User: The target is a DUF2442 domain-containing protein from Verrucomicrobiales, possibly just one domain of it, and the binder is an antibody Fv.

Target sequence: MSTTLDTTQPTLQDCEVACLRVTEDFRLSLRFRDGLVAELDFRDDLAEDHGPMSEPLRDPAYFAQVAIEDGVLVWPHGYDIDPVTLHTWARQGYIA

Starting antibody: VH: QVQLKESGPGLVAPSQSLSITCTVSGLSSTNYADNWVRQPPGKGLEWLGMILASGEKFYNSTLKSRLSISKDNSKSQIFLKMNSLQTIDDARYYCVRGDYGDDYSTYWGQGTLVTVSA VL: QAVVTQESALTTSPGETVTLTCRSSTGAVTRDHYVNWVQEKPDHLFTGLIGATNNRFPGVPARFSGSLIGDKAALTITGAQTEDEAIYFCALSYDFDLVFGGGTKLTVL

Folding the sequences together gives this model.
Amino acid sequence: MSTTLDTTQPTLQDCEVACLRVTEDFRLSLRFRDGLVAELDFRDDLAEDHGPMSEPLRDPAYFAQVAIEDGVLVWPHGYDIDPVTLHTWARQGYIA
Amino acid sequence: QVQLKESGPGLVAPSQSLSITCTVSGLSSTNYADNWVRQPPGKGLEWLGMILASGEKFYNSTLKSRLSISKDNSKSQIFLKMNSLQTIDDARYYCVRGDYGDDYSTYWGQGTLVTVSA
Amino acid sequence: QAVVTQESALTTSPGETVTLTCRSSTGAVTRDHYVNWVQEKPDHLFTGLIGATNNRFPGVPARFSGSLIGDKAALTITGAQTEDEAIYFCALSYDFDLVFGGGTKLTVL
């Protein structure tokens, strides 16, 4: 097993999302392949201007359409979140 | 070192509610999941539910209608409430922290015995 | 609801290698079940041993190891000691839910 014995850096496989649940508007509960379970709240992050690809996510009904493709969170129009970045946020408990 | 200690009523009358408090002490990461687990006398372990550091909750589906898990971060306490107790709910109740810090670890409390008697 | 099954009892001797197994009613046990192993000693003392299939928790003796063997999870004690006499539970995660096995009583004679 490659996950928890490496205390300095998770592998890309460790950062794959195994399952998710949309628990409230803009909130995701996530379980990663290394076993990490966390919840992230995207409300404040999505309120900031991150360009046109992120704008559709500001609709809570559209945000809830997130899916997992090959361990990566992706929305129907093609927006995705880097899995290493997402894992970092999940470990710290907030979105930087 | 994370330590957990459960505190409960000991005896509960049938059809009444159970409230147990888990007090967490020691250095812990900011990312964890706290679980409630019970062991009836002479039997195995049954998972009741968990609460994440964020406050999101997940419950054992067979008991969900009777369970409520909550927490008070300012006091480092996690709470279990279970309604409508019957003698089948006799058990030692444990809180268990899965700590997702630098090293994944689990920490068990000593448990508190709850007996449902008329 | 998934059922997790373990041997009810096993006997070993000091210095021997013993393997405890953990089976899921839903099919093969995989890394996505995040198998946990827990030791129970008298009086009601629970100590976590292994998480996420094969991650040994800090302070757990190196003789304990976790793995997947065939369709089952396994806890192997290499060079069993008399203090390893205990009840061992596995737990499997199904998404966000956790299910315990019935426990294996290990006797070390």

What is the site like?

Advisor: It centres on strands within target residues A18 to E39, including a loop at R33 and D34, and extends to a helix end around A90 to Q92. Numbering runs sequentially along each chain rather than following an antibody scheme. All structures and outcomes here are computed, not measured, and real binding may differ.

User: The starting antibody has no reliably modelled placement, so heavy-chain A33 in CDR-H1 has no assignable contacts. Is A33V worth pursuing for binding?

Advisor: Yes, it is predicted to bind far better, and it becomes the current lead. The antibody now takes a defined position, with the valine brushing target V37. Extra hydrophobic bulk may help seat it, though so light a contact hardly explains so large a gain.

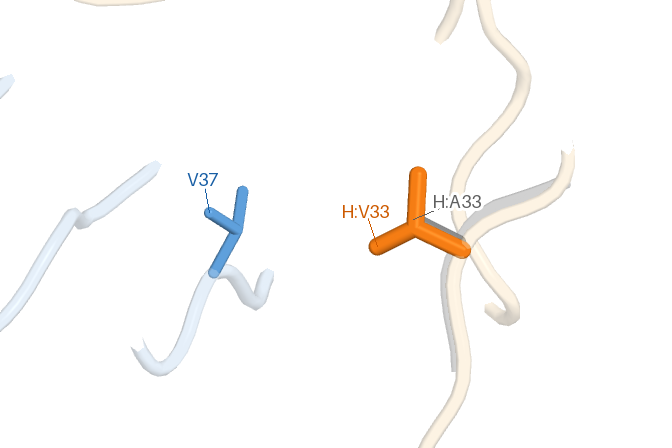
Heavy-chain A33V beside target V37, with the old side chain gray, the new one orange and target residues blue. Dashes in these pictures mark polar contacts in a single prediction; only those that persist from model to model count as bonds in the text.

User: Light-chain Y34 in CDR-L1 lies against target R31 through G35 and hydrogen-bonds to the F32 backbone. Is Y34F predicted to improve on the current lead?

Advisor: Yes, it is an improvement and carries forward. Phenylalanine gives up the hydrogen bond and the contact with target D34, keeps the rest and adds target A18. A plain ring probably fits better beside that small nonpolar residue.

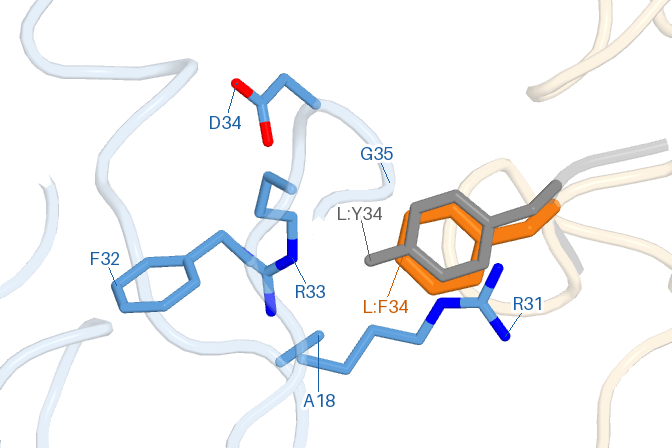
Light-chain Y34F with target A18 and R31 through G35.

User: Heavy-chain L52 in CDR-H2 rests on target V37 and A38, while light-chain D32 in CDR-L1 forms a salt bridge with target R33. How would you categorise L52Y together with D32Q?

Advisor: Strongly affinity-reducing in the prediction, so both are dropped. The mutant has no dependable placement from which to read contacts. Tyrosine may crowd the strand, and glutamine lacks the charge for a salt bridge, but their effects cannot be separated.

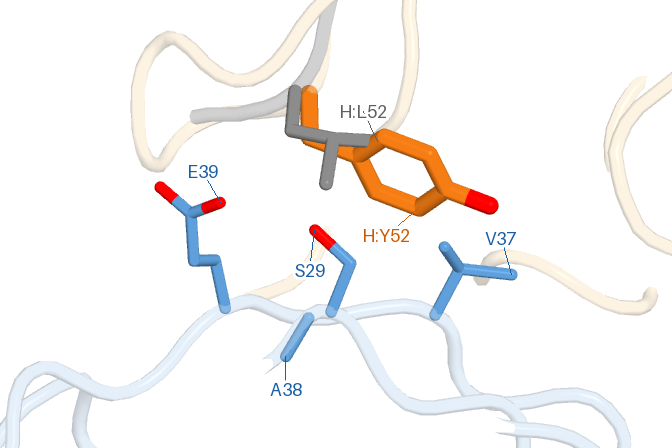
Heavy-chain L52Y, laid onto the earlier design's pose, with target S29, V37, A38 and E39.

User: Light-chain S93 in CDR-L3 hydrogen-bonds to target R31. Does S93E raise, lower or preserve binding?

Advisor: It lowers predicted binding, so serine stays. Glutamate does form a salt bridge with target R31, which light-chain F96 now also touches. Meanwhile, light-chain D95 leaves target C19 and makes a backbone hydrogen bond to target R21. Accommodating the longer side chain may cost the loop more than the charge pair returns.

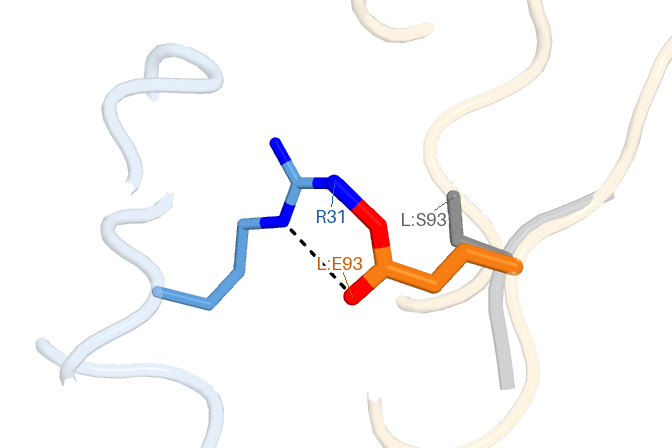
Light-chain S93E with target R31.

User: Heavy-chain Y100 in CDR-H3 lies on target G35 and L36, hydrogen-bonds to the G35 backbone, and bonds through its own backbone to target R91. Is Y100H worth pursuing alongside heavy-chain L52P, which replaces the leucine on target V37 and A38?

Advisor: No, this mutant is expected to bind far worse, and the current lead stands. The antibody shifts, leaving histidine grazing target D6 and proline on target V37 alone. Heavy-chain F58, G101 and D102 gain contacts with target V37, R31 and D34, respectively, while heavy-chain N31, S54 and E56 lose interactions with target R91, E39 and T23. Either the smaller ring or proline's backbone constraint could be responsible.

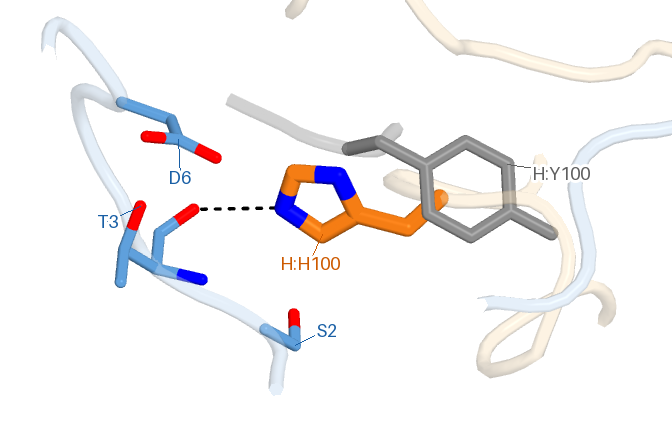
Heavy-chain Y100H, with the old binder laid onto the new pose, near target S2, T3 and D6.

User: Heavy-chain G98 in CDR-H3 makes no lasting target contact. Is G98E a predicted improvement on the current lead?

Advisor: Yes, and it is kept. Glutamate just reaches target R31, and heavy-chain Y100 gains packing against target V37. An acid near arginine is plausibly favorable, and replacing a flexible glycine may also steady the loop.

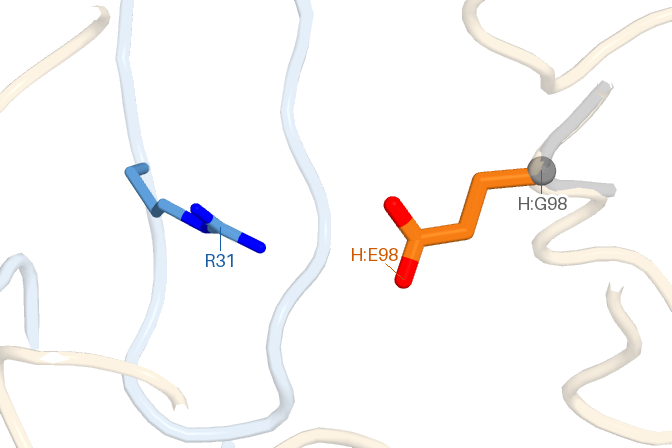
Heavy-chain G98E with target R31.

User: Heavy-chain N31 in CDR-H1 sits against target R91 and hydrogen-bonds to its backbone. Is N31D affinity-enhancing, affinity-reducing or affinity-neutral?

Advisor: Affinity-reducing, as modelled, so it is set aside. Aspartate trades those contacts for a salt bridge with target R91. Unlike asparagine, its side chain cannot donate a hydrogen bond, which suggests that bonding to the backbone here matters more than pairing charges.

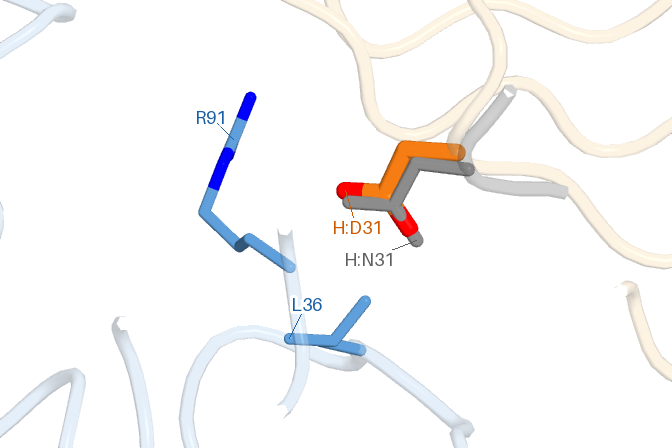
Heavy-chain N31D with target L36 and R91.

User: Consider heavy-chain N31Q, at that same contact with target R91, plus heavy-chain S29A, whose serine has no stable target partner. Does the pair raise, lower or preserve binding?

Advisor: It raises computed binding, and both replacements join the current lead. Glutamine packs against target L36, A38 and R91 and hydrogen-bonds to the A90 backbone, while alanine stays out of steady contact. The longer amide's reach is a likely explanation, though alanine could contribute through loop shape.

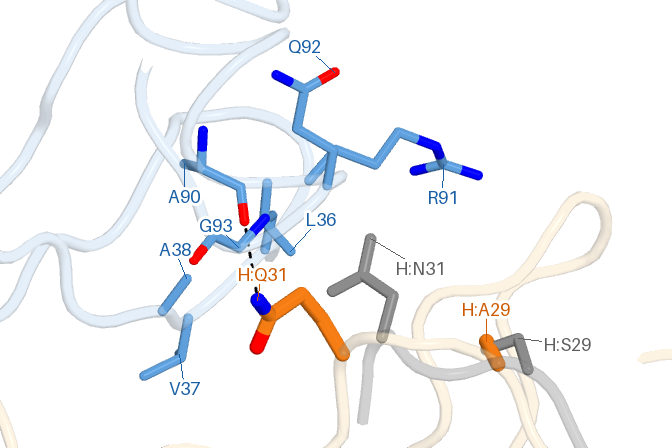
Heavy-chain N31Q and S29A with target L36 through A38 and A90 through G93.

User: Light-chain F34 contacts target A18, R31, F32, R33 and G35. Is the reversal F34Y worth pursuing?

Advisor: No, it is predicted to bind worse, so phenylalanine remains. Tyrosine recovers the hydrogen bond to the target F32 backbone but loses target A18. Both directions of this swap suggest that the nonpolar fit outweighs the hydroxyl's bond.

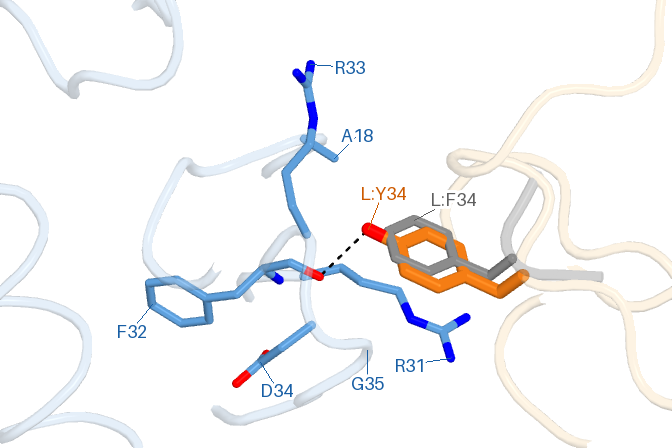
Light-chain F34Y with target A18 and R31 through G35.

User: Heavy-chain Q31 touches target L36, A38 and R91 and bonds to the A90 backbone. Is Q31Y expected to improve on the current lead?

Advisor: No, it is a large step backward, and glutamine stays. Tyrosine still packs against target L36 and A38 and now bonds to the V37 and A38 backbones, but it lets go of A90 and R91. Heavy-chain V33 and Y100 both lose target V37, although Y100 gains a bond to the target G35 backbone. The bulky ring seems to sacrifice the helix end and disturb neighboring packing.

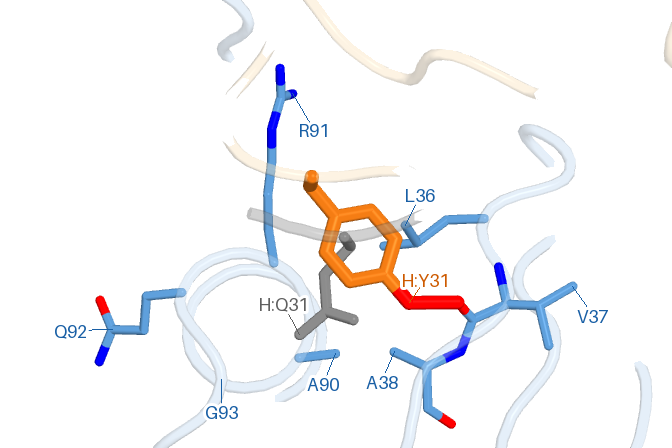
Heavy-chain Q31Y with target L36 through A38 and A90 through G93.

User: Heavy-chain Y104 in CDR-H3 only skims target R31 and D34. Which category does Y104H fall into?

Advisor: Roughly affinity-neutral by prediction, and it is not adopted. Histidine makes no persistent contact, while heavy-chain Y100 gains a hydrogen bond to the target G35 backbone. The faint contacts it gives up probably contribute little.

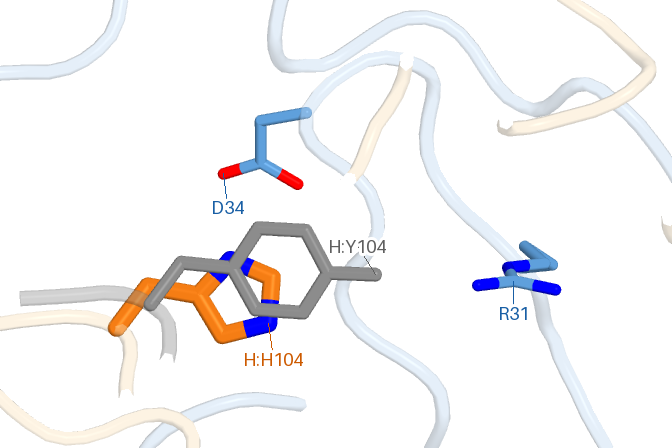
Heavy-chain Y104H with target R31 and D34.

User: Light-chain R31 in CDR-L1 grazes target R33. Does R31Q raise, lower or preserve binding?

Advisor: It roughly preserves modelled binding, leaving the current lead as it is. Glutamine lightly touches target Q13 and R33. This position seems too peripheral for its charge to matter much.

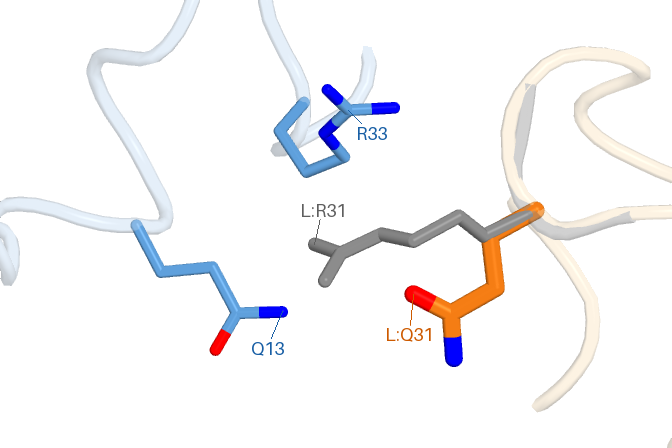
Light-chain R31Q with target Q13 and R33.

User: In the current lead, heavy-chain E98 now forms a salt bridge with target R31, and light-chain D95 in CDR-L3 rests on target C19. Is E98Y with D95F worth pursuing?

Advisor: No, predicted binding is worse, and neither is kept. Tyrosine finds no steady partner, and phenylalanine only brushes target C19, R21 and R31. Heavy-chain Y100 gains a bond to the target G35 backbone. Losing the salt bridge is a plausible cause, but the light-chain replacement may share the blame.

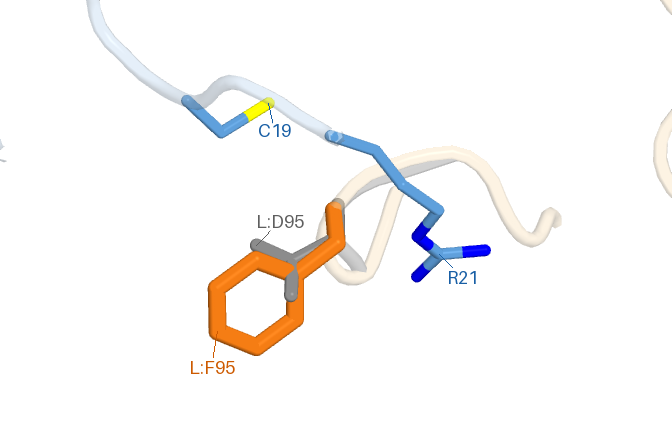
Light-chain D95F with target C19 and R21.

User: Heavy-chain Y100 covers target G35, L36 and V37, with a backbone bond to target R91. Is Y100M a predicted improvement when paired with light-chain D95K, at the contact with target C19?

Advisor: No, it is a step backward, so both are discarded. Methionine keeps target L36 and V37 but loses G35 and the R91 bond, while lysine still meets target C19. Heavy-chain L52 and S54 also lose packing on target A38 and E39, respectively. A broad ring may brace this surface better than a flexible chain, although the charge reversal could also hurt.

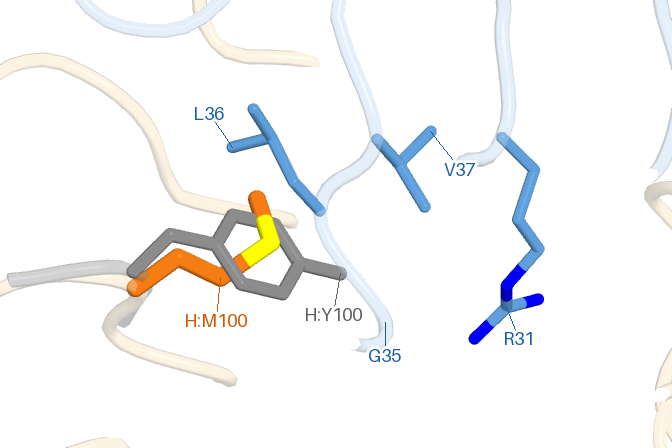
Heavy-chain Y100M with target R31, G35, L36 and V37.

User: Light-chain R56 in CDR-L2 has no consistent target contact. How would you categorise R56N?

Advisor: About affinity-neutral, as computed, so arginine stays. Asparagine has no consistent contact either, as expected of a position outside the interface.

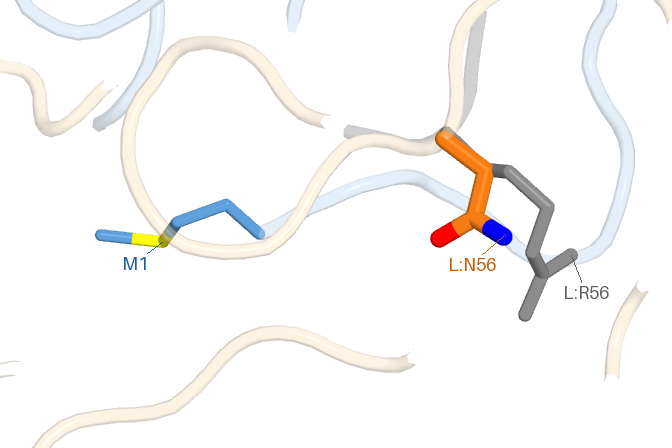
Light-chain R56N with target M1.

User: Which design is best overall?

Advisor: The one carrying heavy-chain S29A, N31Q, A33V and G98E with light-chain Y34F. It is predicted to bind far better than the start, with a confidently modelled interface.

Its sequence: VH: QVQLKESGPGLVAPSQSLSITCTVSGLSATQYVDNWVRQPPGKGLEWLGMILASGEKFYNSTLKSRLSISKDNSKSQIFLKMNSLQTIDDARYYCVREDYGDDYSTYWGQGTLVTVSA VL: QAVVTQESALTTSPGETVTLTCRSSTGAVTRDHFVNWVQEKPDHLFTGLIGATNNRFPGVPARFSGSLIGDKAALTITGAQTEDEAIYFCALSYDFDLVFGGGTKLTVL

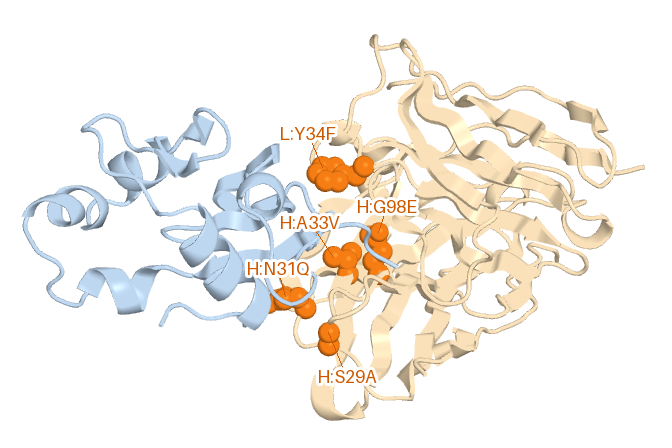
The whole final complex, with the target pale blue, the binder pale orange and side chains that differ from the start as orange spheres.

User: What does this target want from a binder?

Advisor: The predictions favor nonpolar packing around target L36, V37 and A38, supplied by heavy-chain V33, L52 and Y100, though the latter two are only ever replaced in double mutants. They prefer phenylalanine at light-chain 34, beside target A18, and a neutral amide at heavy-chain 31 that bonds to the backbone at the helix end, with glutamine in the best design. Light-chain F96 and heavy-chain F58 cover the strands near target R21 and S29, but no mutant tests them.

Around this core, the favored design pairs heavy-chain E98 and the small, polar light-chain S93 with target R31, light-chain D32 with target R33, and heavy-chain S54 with target E39.

The predictions argue against aspartate or tyrosine at heavy-chain 31, tyrosine at light-chain 34 and glutamate at light-chain 93, and they suggest caution with tyrosine or proline at heavy-chain 52. A new salt bridge or hydrogen bond appears to be a poor trade when it displaces contacts that already fit.